The target is a pentapeptide repeat-containing protein from Gammaproteobacteria, and the binder is a 67-residue minibinder.

Target sequence: MNSADLSKILEEHKVWITSMRESGSRANLRGANLRDADLCGANLCGANLRGANLRDANLRDADLCDADLRDADLCDADLCDANLRGSDLCGANLCGANLRGADLRDADLCDANLRDADLCDADLCDANLRDADLCGANLCGADLCGANLCGANLRGANLRDANLRGANLRDANLRDANLRDANLCGANLRDADLRGADLPDLTFVILGEKYFISITNGEYVRAGCQNHTVEEWRKYSKQEIAEMDGRKALKFYPRLLDIIDFYIGKGERPDWLTSKEYADEVTE

Starting binder sequence: ESIVVEVLERLRAAGLRPIEPPEIEPASNQVRLRYRNPEGNEVEIIMGSREVKDNEDDIRAVDALFR

Predicted starting complex, target first:
Amino acid sequence: MNSADLSKILEEHKVWITSMRESGSRANLRGANLRDADLCGANLCGANLRGANLRDANLRDADLCDADLRDADLCDADLCDANLRGSDLCGANLCGANLRGADLRDADLCDANLRDADLCDADLCDANLRDADLCGANLCGADLCGANLCGANLRGANLRDANLRGANLRDANLRDANLRDANLCGANLRDADLRGADLPDLTFVILGEKYFISITNGEYVRAGCQNHTVEEWRKYSKQEIAEMDGRKALKFYPRLLDIIDFYIGKGERPDWLTSKEYADEVTE
Amino acid sequence: ESIVVEVLERLRAAGLRPIEPPEIEPASNQVRLRYRNPEGNEVEIIMGSREVKDNEDDIRAVDALFR
């Protein structure tokens, strides 16, 4: 694509944005050859870039909010500090891309290739990274709070100092990942491959109990579908525990408190655990 | 003392012993240990030592606990 055609498309797109989509025309760059393009600071908010070739493009500080980037080739692109909030990057190739400091909040990166990408200090809060390939990616200091990483490949990824609070890491490959000083509070680690991972302090994954159990950063305890703080677990009423999974939950609850005590340290227990009514209900 | 050693001492004090010696990864802070819980179920714990450079001290402390 020549620079005059691109400039015309971008000017009409600017009108489309500033008119709140009432006039001008949305940039149609579907399948466009933008290899090596200089798009630094470009306003591409809401643009159609589906399947575009953006290899080695300069997109530093670009606004790609809500852009359609499905299946785009962004290999080795420079997206440092780009706004990708709410963008659709499903199936995109971001291999080796520079995404340092990028805003990827609410972005859809399902099935994206992020191998060896640099996401240091990127904001990925609530992003969808389901089945994404992040092998060898640098996520140091990234914010992944609430992100969906179900089935993601994080083999050898650098997650040092990352915020993974509440992230879904179910079925993720974390083999050889660096999770030192990461915040895993409340993250879901069920069925994750943790072989060789460097784990943050007070983080325990416990396999073979009646429920899947994890303790993250000494603060949250997951038991099956239930994810609560250590403090909350120690204060539940009999009825609250029964509402979780009936008699099975009531019967397991003292064992769960034993598990918490073993790994975190002793704390108080509900008085009703010593009652005859409780003992009669769980004996058999 | 590392959290690994504290956990092992608590298990020992409860009369619970690992089924096999703990696996300590040389290049990471990861420890894997397996024990039989009071109900007879085989349980595996994945946890970290504090620092990779402390792995040799943790190995020696673990060995001392299981002699």
């Amino acid at each position: 694509m020549n620079s005059a055609d691109l400039s015309k498309i971008l000017e009409e797109h600017k009108v489309w944005i500033t008119s709140m989509r009432e006039s001008g025309s949305r940039a149609n760059l579907r399948g466009a050859n933008l290899r090596d393009a200089d798009l630094c600071g470009a306003n591409l908010c809401g643009a159609n870039l589906r399947g575009a070739n953006l290899r080695d493009a300069n997109l530093r500080d670009a606004d790609l909010c809500d852009a359609d980037l499905r299946d785009a080739d962004l290999c080795d692109a420079d997206l440092c500090d780009a706004n990708l909030r709410g963008s659709d990057l499903c199936g995109a190739n971001l291999c080796g891309a520079n995404l340092r400091g990028a805003d990827l909040r609410d972005a859809d990166l399902c099935d994206a290739n992020l191998r060896d990408a640099d996401l240091c200090d990127a904001d990925l809060c609530d992003a969808n990274l389901r089945d994404a390939d992040l092998c060898g990616a640098n996520l140091c200091g990234a914010d992944l709070c609430g992100a969906n990483l179900c089935g993601a490949n994080l083999r050898g990824a650098n997650l040092r100092d990352a915020n993974l609070r509440g992230a879904n890491l179910r079925d993720a490959n974390l083999r050889d990942a660096n999770l030192r000083d990461a915040n895993l509070c409340g993250a879901n680690l069920r069925d994750a491959d943790l072989r060789g991972a460097d784990l943050p302090d007070l983080t325990f994954v416990i396999l073979g109990e009646k429920y899947f159990i994890s303790i993250t950063n000494g603060e949250y305890v997951r038991a099956g579908c239930q994810n609560h703080t250590v403090e909350e677990w120690r204060k539940y009423s009999k009825q609250e525990i029964a509402e979780m999974d009936g008699r099975k939950a009531l019967k397991f609850y003292p064992r769960l408190l034993d598990i918490i005590d073993f790994y975190i340290g002793k704390g108080e227990r509900p008085d009703w655990l010593t009652s005859k009514e409780y003992a009669d209900e769980v004996t058999e | 003392e590392s959290i690994v050693v504290e956990v092992l001492e608590r298990l020992r004090a409860a009369g619970l012993r690992p089924i096999e010696p703990p696996e300590i990864e040389p290049a990471s802070n990861q420890v894997r240990l397996r024990y039989r819980n009071p109900e007879g179920n085989e349980v595996e714990i994945i946890m970290g030592s504090r620092e990779v450079k402390d792995n040799e001290d943790d190995i020696r402390a673990v060995d001392a606990l299981f002699r």

Every structure, contact and binding effect on this page is a computational prediction; nothing here has been measured.

Trial 1 is E39W, in a loop of the binder. The predicted affinity of the E39W variant, set against the baseline (here the starting design), comes out behind, so the baseline stays. Glu39 sits loosely near the target's Lys210, whereas Trp39 lies against the target's Arg255. The new contact does not pay off, perhaps because the replacement gives up a negative charge close to a positive lysine.

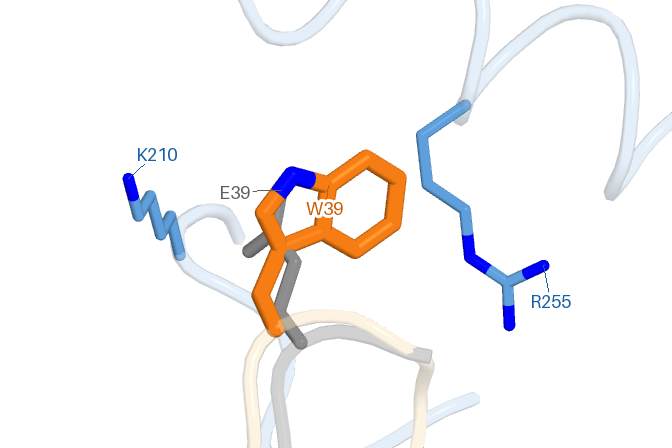
Close-up of E39W, with the old side chain in gray, the new one in orange and the target's Lys210 and Arg255 in blue. Throughout, dashed lines are the polar contacts of just the one model drawn; only those that persist from model to model count as bonds in the text.

Trial 2 is I45K, in the middle of the binder's third strand. If I45K goes ahead, the baseline is expected to be much the better binder of the target, so it is kept. Ile45 nestles against the target's Ile206 and Tyr263. Lys45 has no placement the model can be trusted on, so its contacts cannot be read. A likely reason for the large loss is that a charged side chain is poorly suited to a greasy patch.

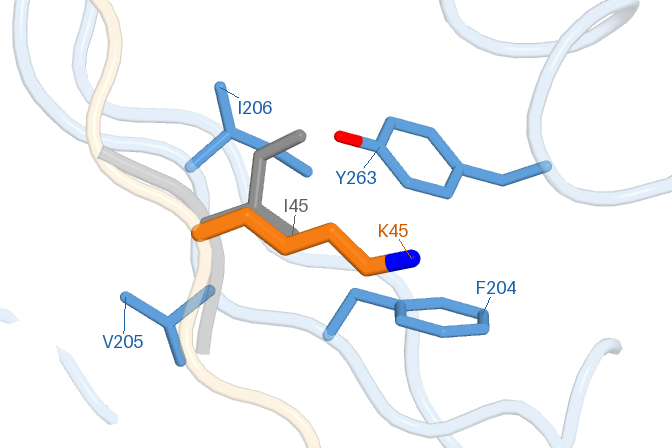
Close-up of I45K beside the target's Phe204, Val205, Ile206 and Tyr263.

Trial 3 is V43I, two positions earlier on the same strand. Tagged V43I, the binder is predicted to bind the target about as before, and the baseline does not change. Val43 touches the target's Glu209; the slightly larger Ile43 reaches both Gly208 and Glu209. Elsewhere, the binder's Asn37 loses its hydrogen bond to Glu209. The small gain and the loss may simply offset each other.

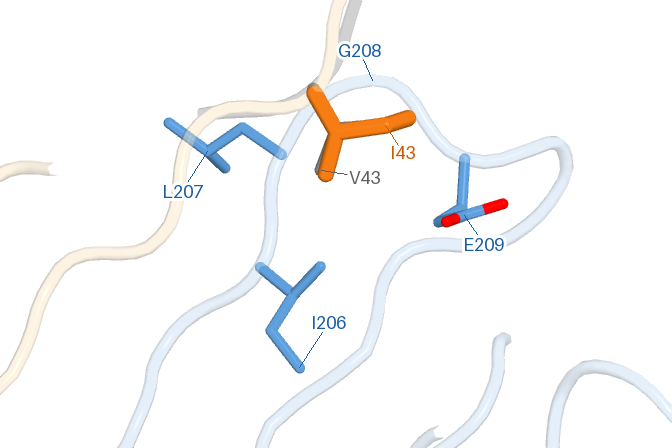
Close-up of V43I beside the target's Ile206, Leu207, Gly208 and Glu209.

Trial 4 is R10K, on the binder's first helix. The predicted effect of R10K on target engagement is a reduction relative to the baseline, which stays in place. Arg10 lies along the target's Phe262 and its side chain hydrogen-bonds to that residue's backbone, and Lys10 does both as well. Other contacts shift: Ile46 gains Val205, while Ile3 loses Leu202 and the backbone of Arg50 loses its hydrogen bond to Arg180. Since the local contacts survive, they do not explain the drop; lysine's smaller polar group may hold the spot less well.

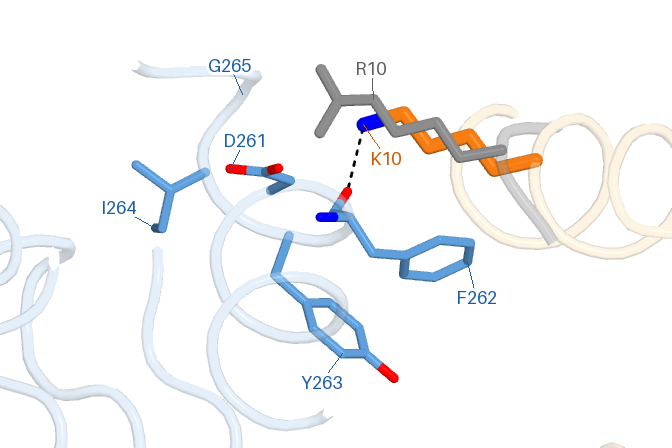
Close-up of R10K beside the target's Asp261, Phe262, Tyr263, Ile264 and Gly265.

Trial 5 is E44R, on the third strand. For the E44R variant, predicted affinity for the target stays about level with the baseline, and the replacement is not carried forward. Residue 44 pairs backbone to backbone with the target's Leu207, and this pairing is the same with either side chain. Arg44 also rests against Leu207, while the side chain of Gln30 loses a hydrogen bond to the backbone of Gly196. Reversing the charge here seems to matter little.

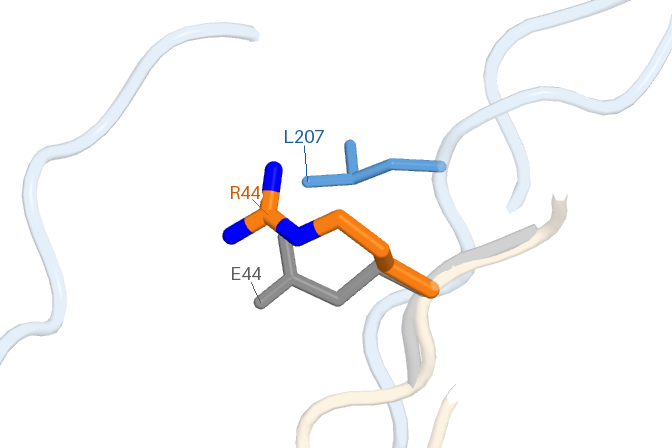
Close-up of E44R beside the target's Leu207.

Trial 6 is G48A, near the end of the third strand. The predicted affinity of the G48A variant, set against the baseline, comes out ahead, and Ala48 is carried forward. Gly48 only skirts the target's Leu199 and Thr203, whereas Ala48 makes a proper contact with Leu199. Ile46 also gains Val205, though Gln30 loses its bond to Gly196. The added methyl group probably fills a little space beside a greasy leucine.

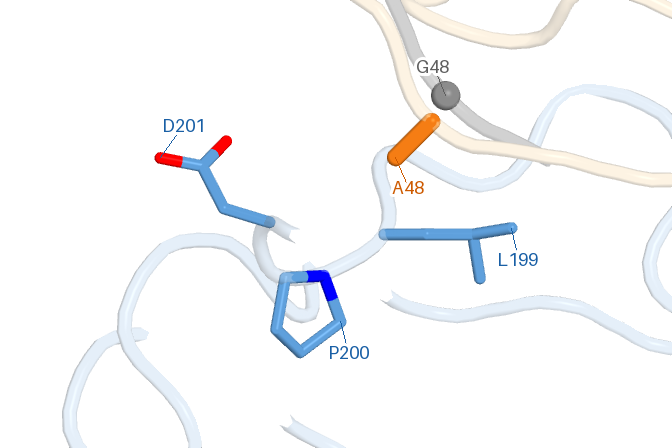
Close-up of G48A beside the target's Leu199, Pro200 and Asp201.

Trial 7 is I3M, near the start of the first helix, now tested against the design with Ala48. If I3M goes ahead, the baseline is predicted to be the better binder of the target, so Ile3 remains. Ile3 touches the target's Leu202 and Phe204; Met3 keeps only Phe204. Farther along the binder, Ala14 and Leu16 both lose contact with Phe262. Methionine is greasy too, but its more flexible chain may fill this site less well.

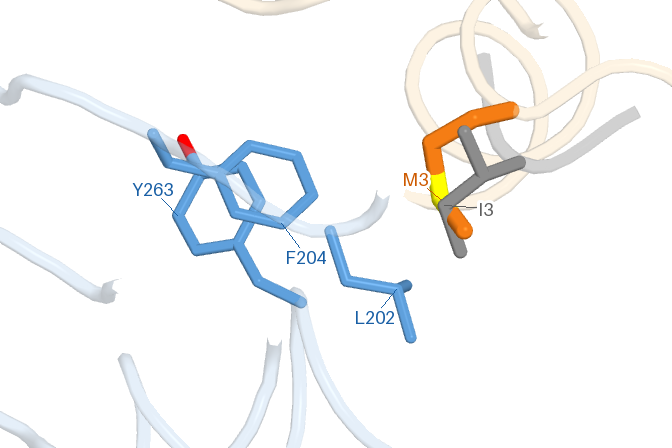
Close-up of I3M beside the target's Leu202, Phe204 and Tyr263.

Trial 8 is I45H, a return to the site of the lysine replacement. Tagged I45H, the binder is predicted to bind the target far less readily, and the baseline is unchanged. In this baseline Ile45 rests on Tyr263. His45 touches both Ile206 and Tyr263 and adds a hydrogen bond to the tyrosine. Arg10, Val43 and Met47 gain contacts as well, while Ala14 and Leu16 lose Phe262. The contact list alone would not foretell so large a loss; the cost of burying a polar ring among greasy neighbors is a plausible cause.

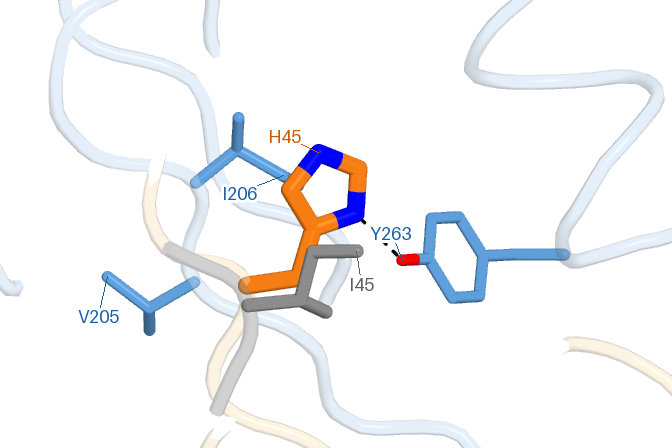
Close-up of I45H beside the target's Val205, Ile206 and Tyr263.

Trial 9 is R32Y, on the binder's second strand. The predicted effect of R32Y on target engagement is a reduction relative to the baseline, which is kept. Arg32 makes only glancing contact with the target's Leu194 and Arg195, the latter carrying the same charge. Tyr32 lies against Arg195 and its side chain hydrogen-bonds to the backbone of Gly196. On paper that looks like a gain, and the contacts do not explain why the variant falls behind.

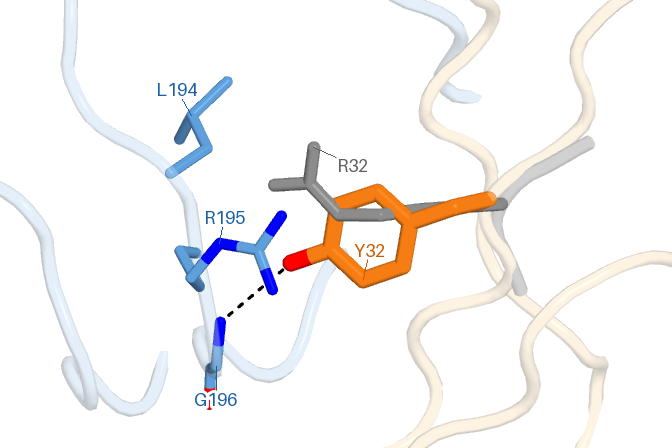
Close-up of R32Y beside the target's Leu194, Arg195 and Gly196.

Trial 10 is E44F, at the position where arginine was tried earlier. For the E44F variant, predicted affinity for the target falls relative to the baseline, so Glu44 stays. The backbone pairing with Leu207 persists, and the Phe44 ring adds a contact with that leucine. Arg44 made the same set of contacts without a loss, so contact with Leu207 is not the issue. The difference may be that phenylalanine, unlike glutamate or arginine, has no charge to keep it comfortable where water can reach it.

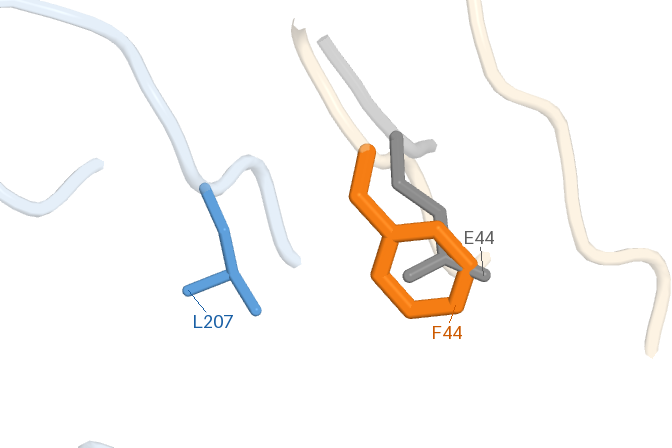
Close-up of E44F beside the target's Leu207.

Trial 11 is S49D, in the loop that follows the third strand. The predicted affinity of the S49D variant, set against the baseline, comes out ahead, and Asp49 joins Ala48 in the new baseline. Neither Ser49 nor Asp49 has a steady contact with the target. The change shows up next door: Arg50 gains salt bridges with the target's Asp198 and Asp201, and its side chain hydrogen-bonds to the backbone of Leu199. In exchange, Ile3 loses Leu202, and Asn29 loses its hydrogen bonds to Asp198 and Leu199. The benefit therefore appears indirect, probably through the new charge pairs of Arg50.

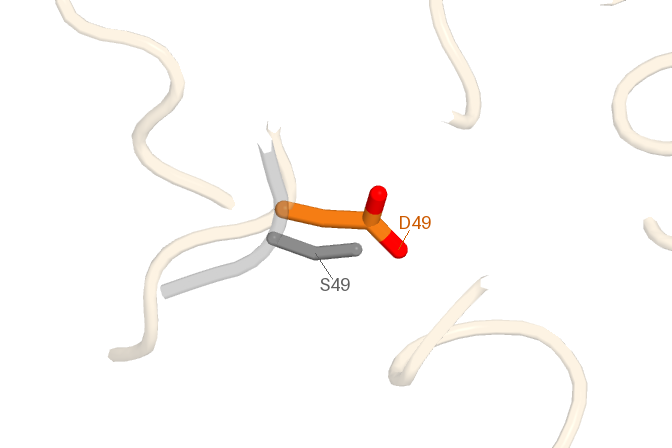
Close-up of S49D, where no target residue is close enough to be drawn.

Trial 12 is E42I, at the start of the third strand. If E42I goes ahead, the baseline is expected to be roughly matched as a binder of the target, and it is retained. Both Glu42 and Ile42 lie at the margin of the target's Leu207 and Gly208 without settling on either. With so little contact before or after, a small effect is unsurprising.

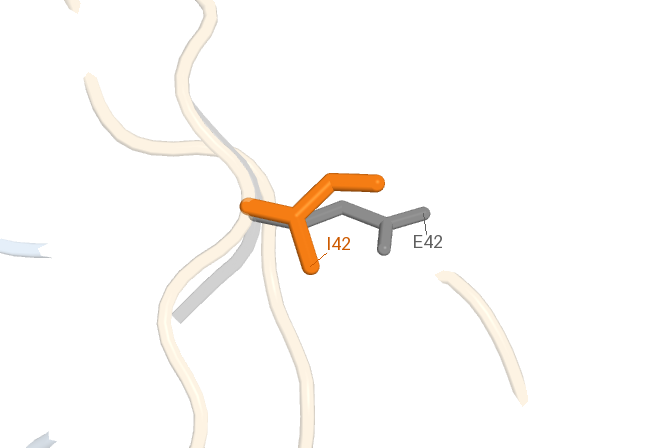
Close-up of E42I, where no target residue is close enough to be drawn.

Trial 13 is L16F, in the loop after the first helix. Tagged L16F, the binder is predicted to bind the target more readily, and Phe16 is carried forward with Ala48 and Asp49. Leu16 has no steady contact in this baseline, while Phe16 lies against the target's Phe262. Ile3 also recovers its contact with Leu202. The larger aromatic side chain probably reaches Phe262 more reliably and pairs well with its ring.

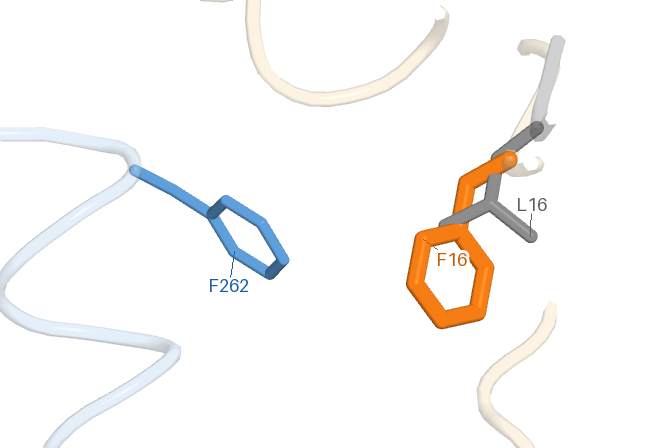
Close-up of L16F beside the target's Phe262.

Trial 14 is E44I, the third replacement tried at this position. The predicted effect of E44I on target engagement is a reduction relative to the baseline, which keeps Glu44. Ile44 preserves the backbone pairing with Leu207 and adds side-chain contact with it. Asn29 and Gln30 gain contacts around Asp198 and Leu199, while Ile3 loses Leu202. As with phenylalanine, an uncharged greasy side chain falls behind despite the extra contact, which suggests that this edge of the interface favors charge.

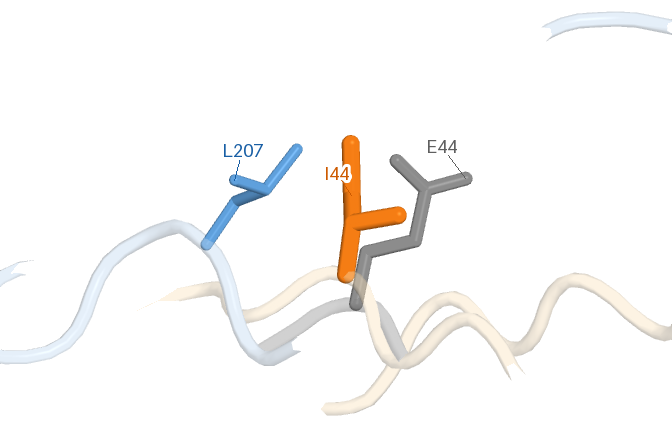
Close-up of E44I beside the target's Leu207.

Trial 15 is I45F, which keeps position 45 greasy but makes it larger and aromatic. For the I45F variant, predicted affinity for the target falls relative to the baseline, and Ile45 stays. Ile45 touches Phe204, Ile206 and Tyr263; Phe45 keeps the first two and loses the tyrosine. Around it, Ile3 trades Leu202 and Phe204 for Tyr263, Val7 gains Phe204 and Phe16 gains Arg255. The bulkier ring may be too large for the space that isoleucine fills.

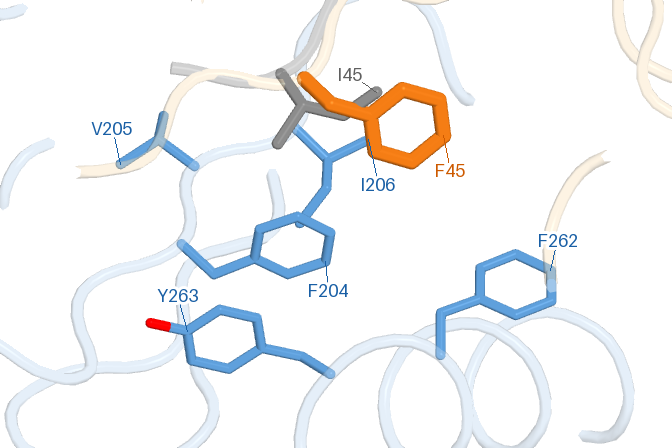
Close-up of I45F beside the target's Phe204, Val205, Ile206, Phe262 and Tyr263.

The best design overall is the one from trial 13, which carries G48A, S49D and L16F. It is predicted to bind far better than the starting design.

Final binder sequence: ESIVVEVLERLRAAGFRPIEPPEIEPASNQVRLRYRNPEGNEVEIIMADREVKDNEDDIRAVDALFR

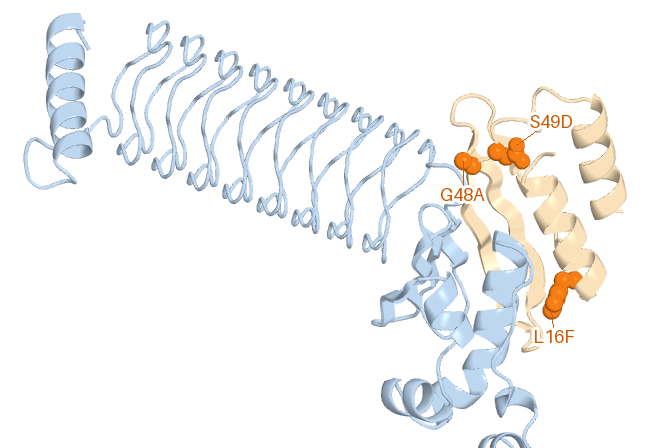
The whole final complex, with the target in pale blue, the binder in pale orange and the side chains that differ from the start as orange spheres.

The predictions favor a binder that covers the target's greasy strip, Leu202, Phe204, Ile206, Phe262 and Tyr263, with well-fitted greasy side chains. Position 45 is the most sensitive one tested: isoleucine is preferred, phenylalanine costs affinity, and lysine or histidine costs far more. Position 3 also favors isoleucine over methionine. Val7 and Met47 touch the same strip but were never varied, so their importance is inferred from contacts alone.

At Phe262, an aromatic side chain at position 16 is favored over leucine, and arginine at position 10 over lysine. Beside Leu199, alanine at position 48 improves on glycine; nothing larger was tried. The target's Asp198 and Asp201 invite a positive partner, which Arg50 supplies once Asp49 is beside it, though Arg50 itself was never replaced.

At position 44 the backbone pairing with Leu207 survives every replacement, so the side chain should stay charged: glutamate and arginine come out about even, while phenylalanine and isoleucine fall behind. Positions 42 and 43 tolerate the isoleucine tried at each. The predictions advise against tryptophan at position 39 and tyrosine at position 32, the latter for reasons the contacts leave open. More broadly, an added contact is no guarantee of a gain: several replacements touch more of the target and are still predicted to bind it less well.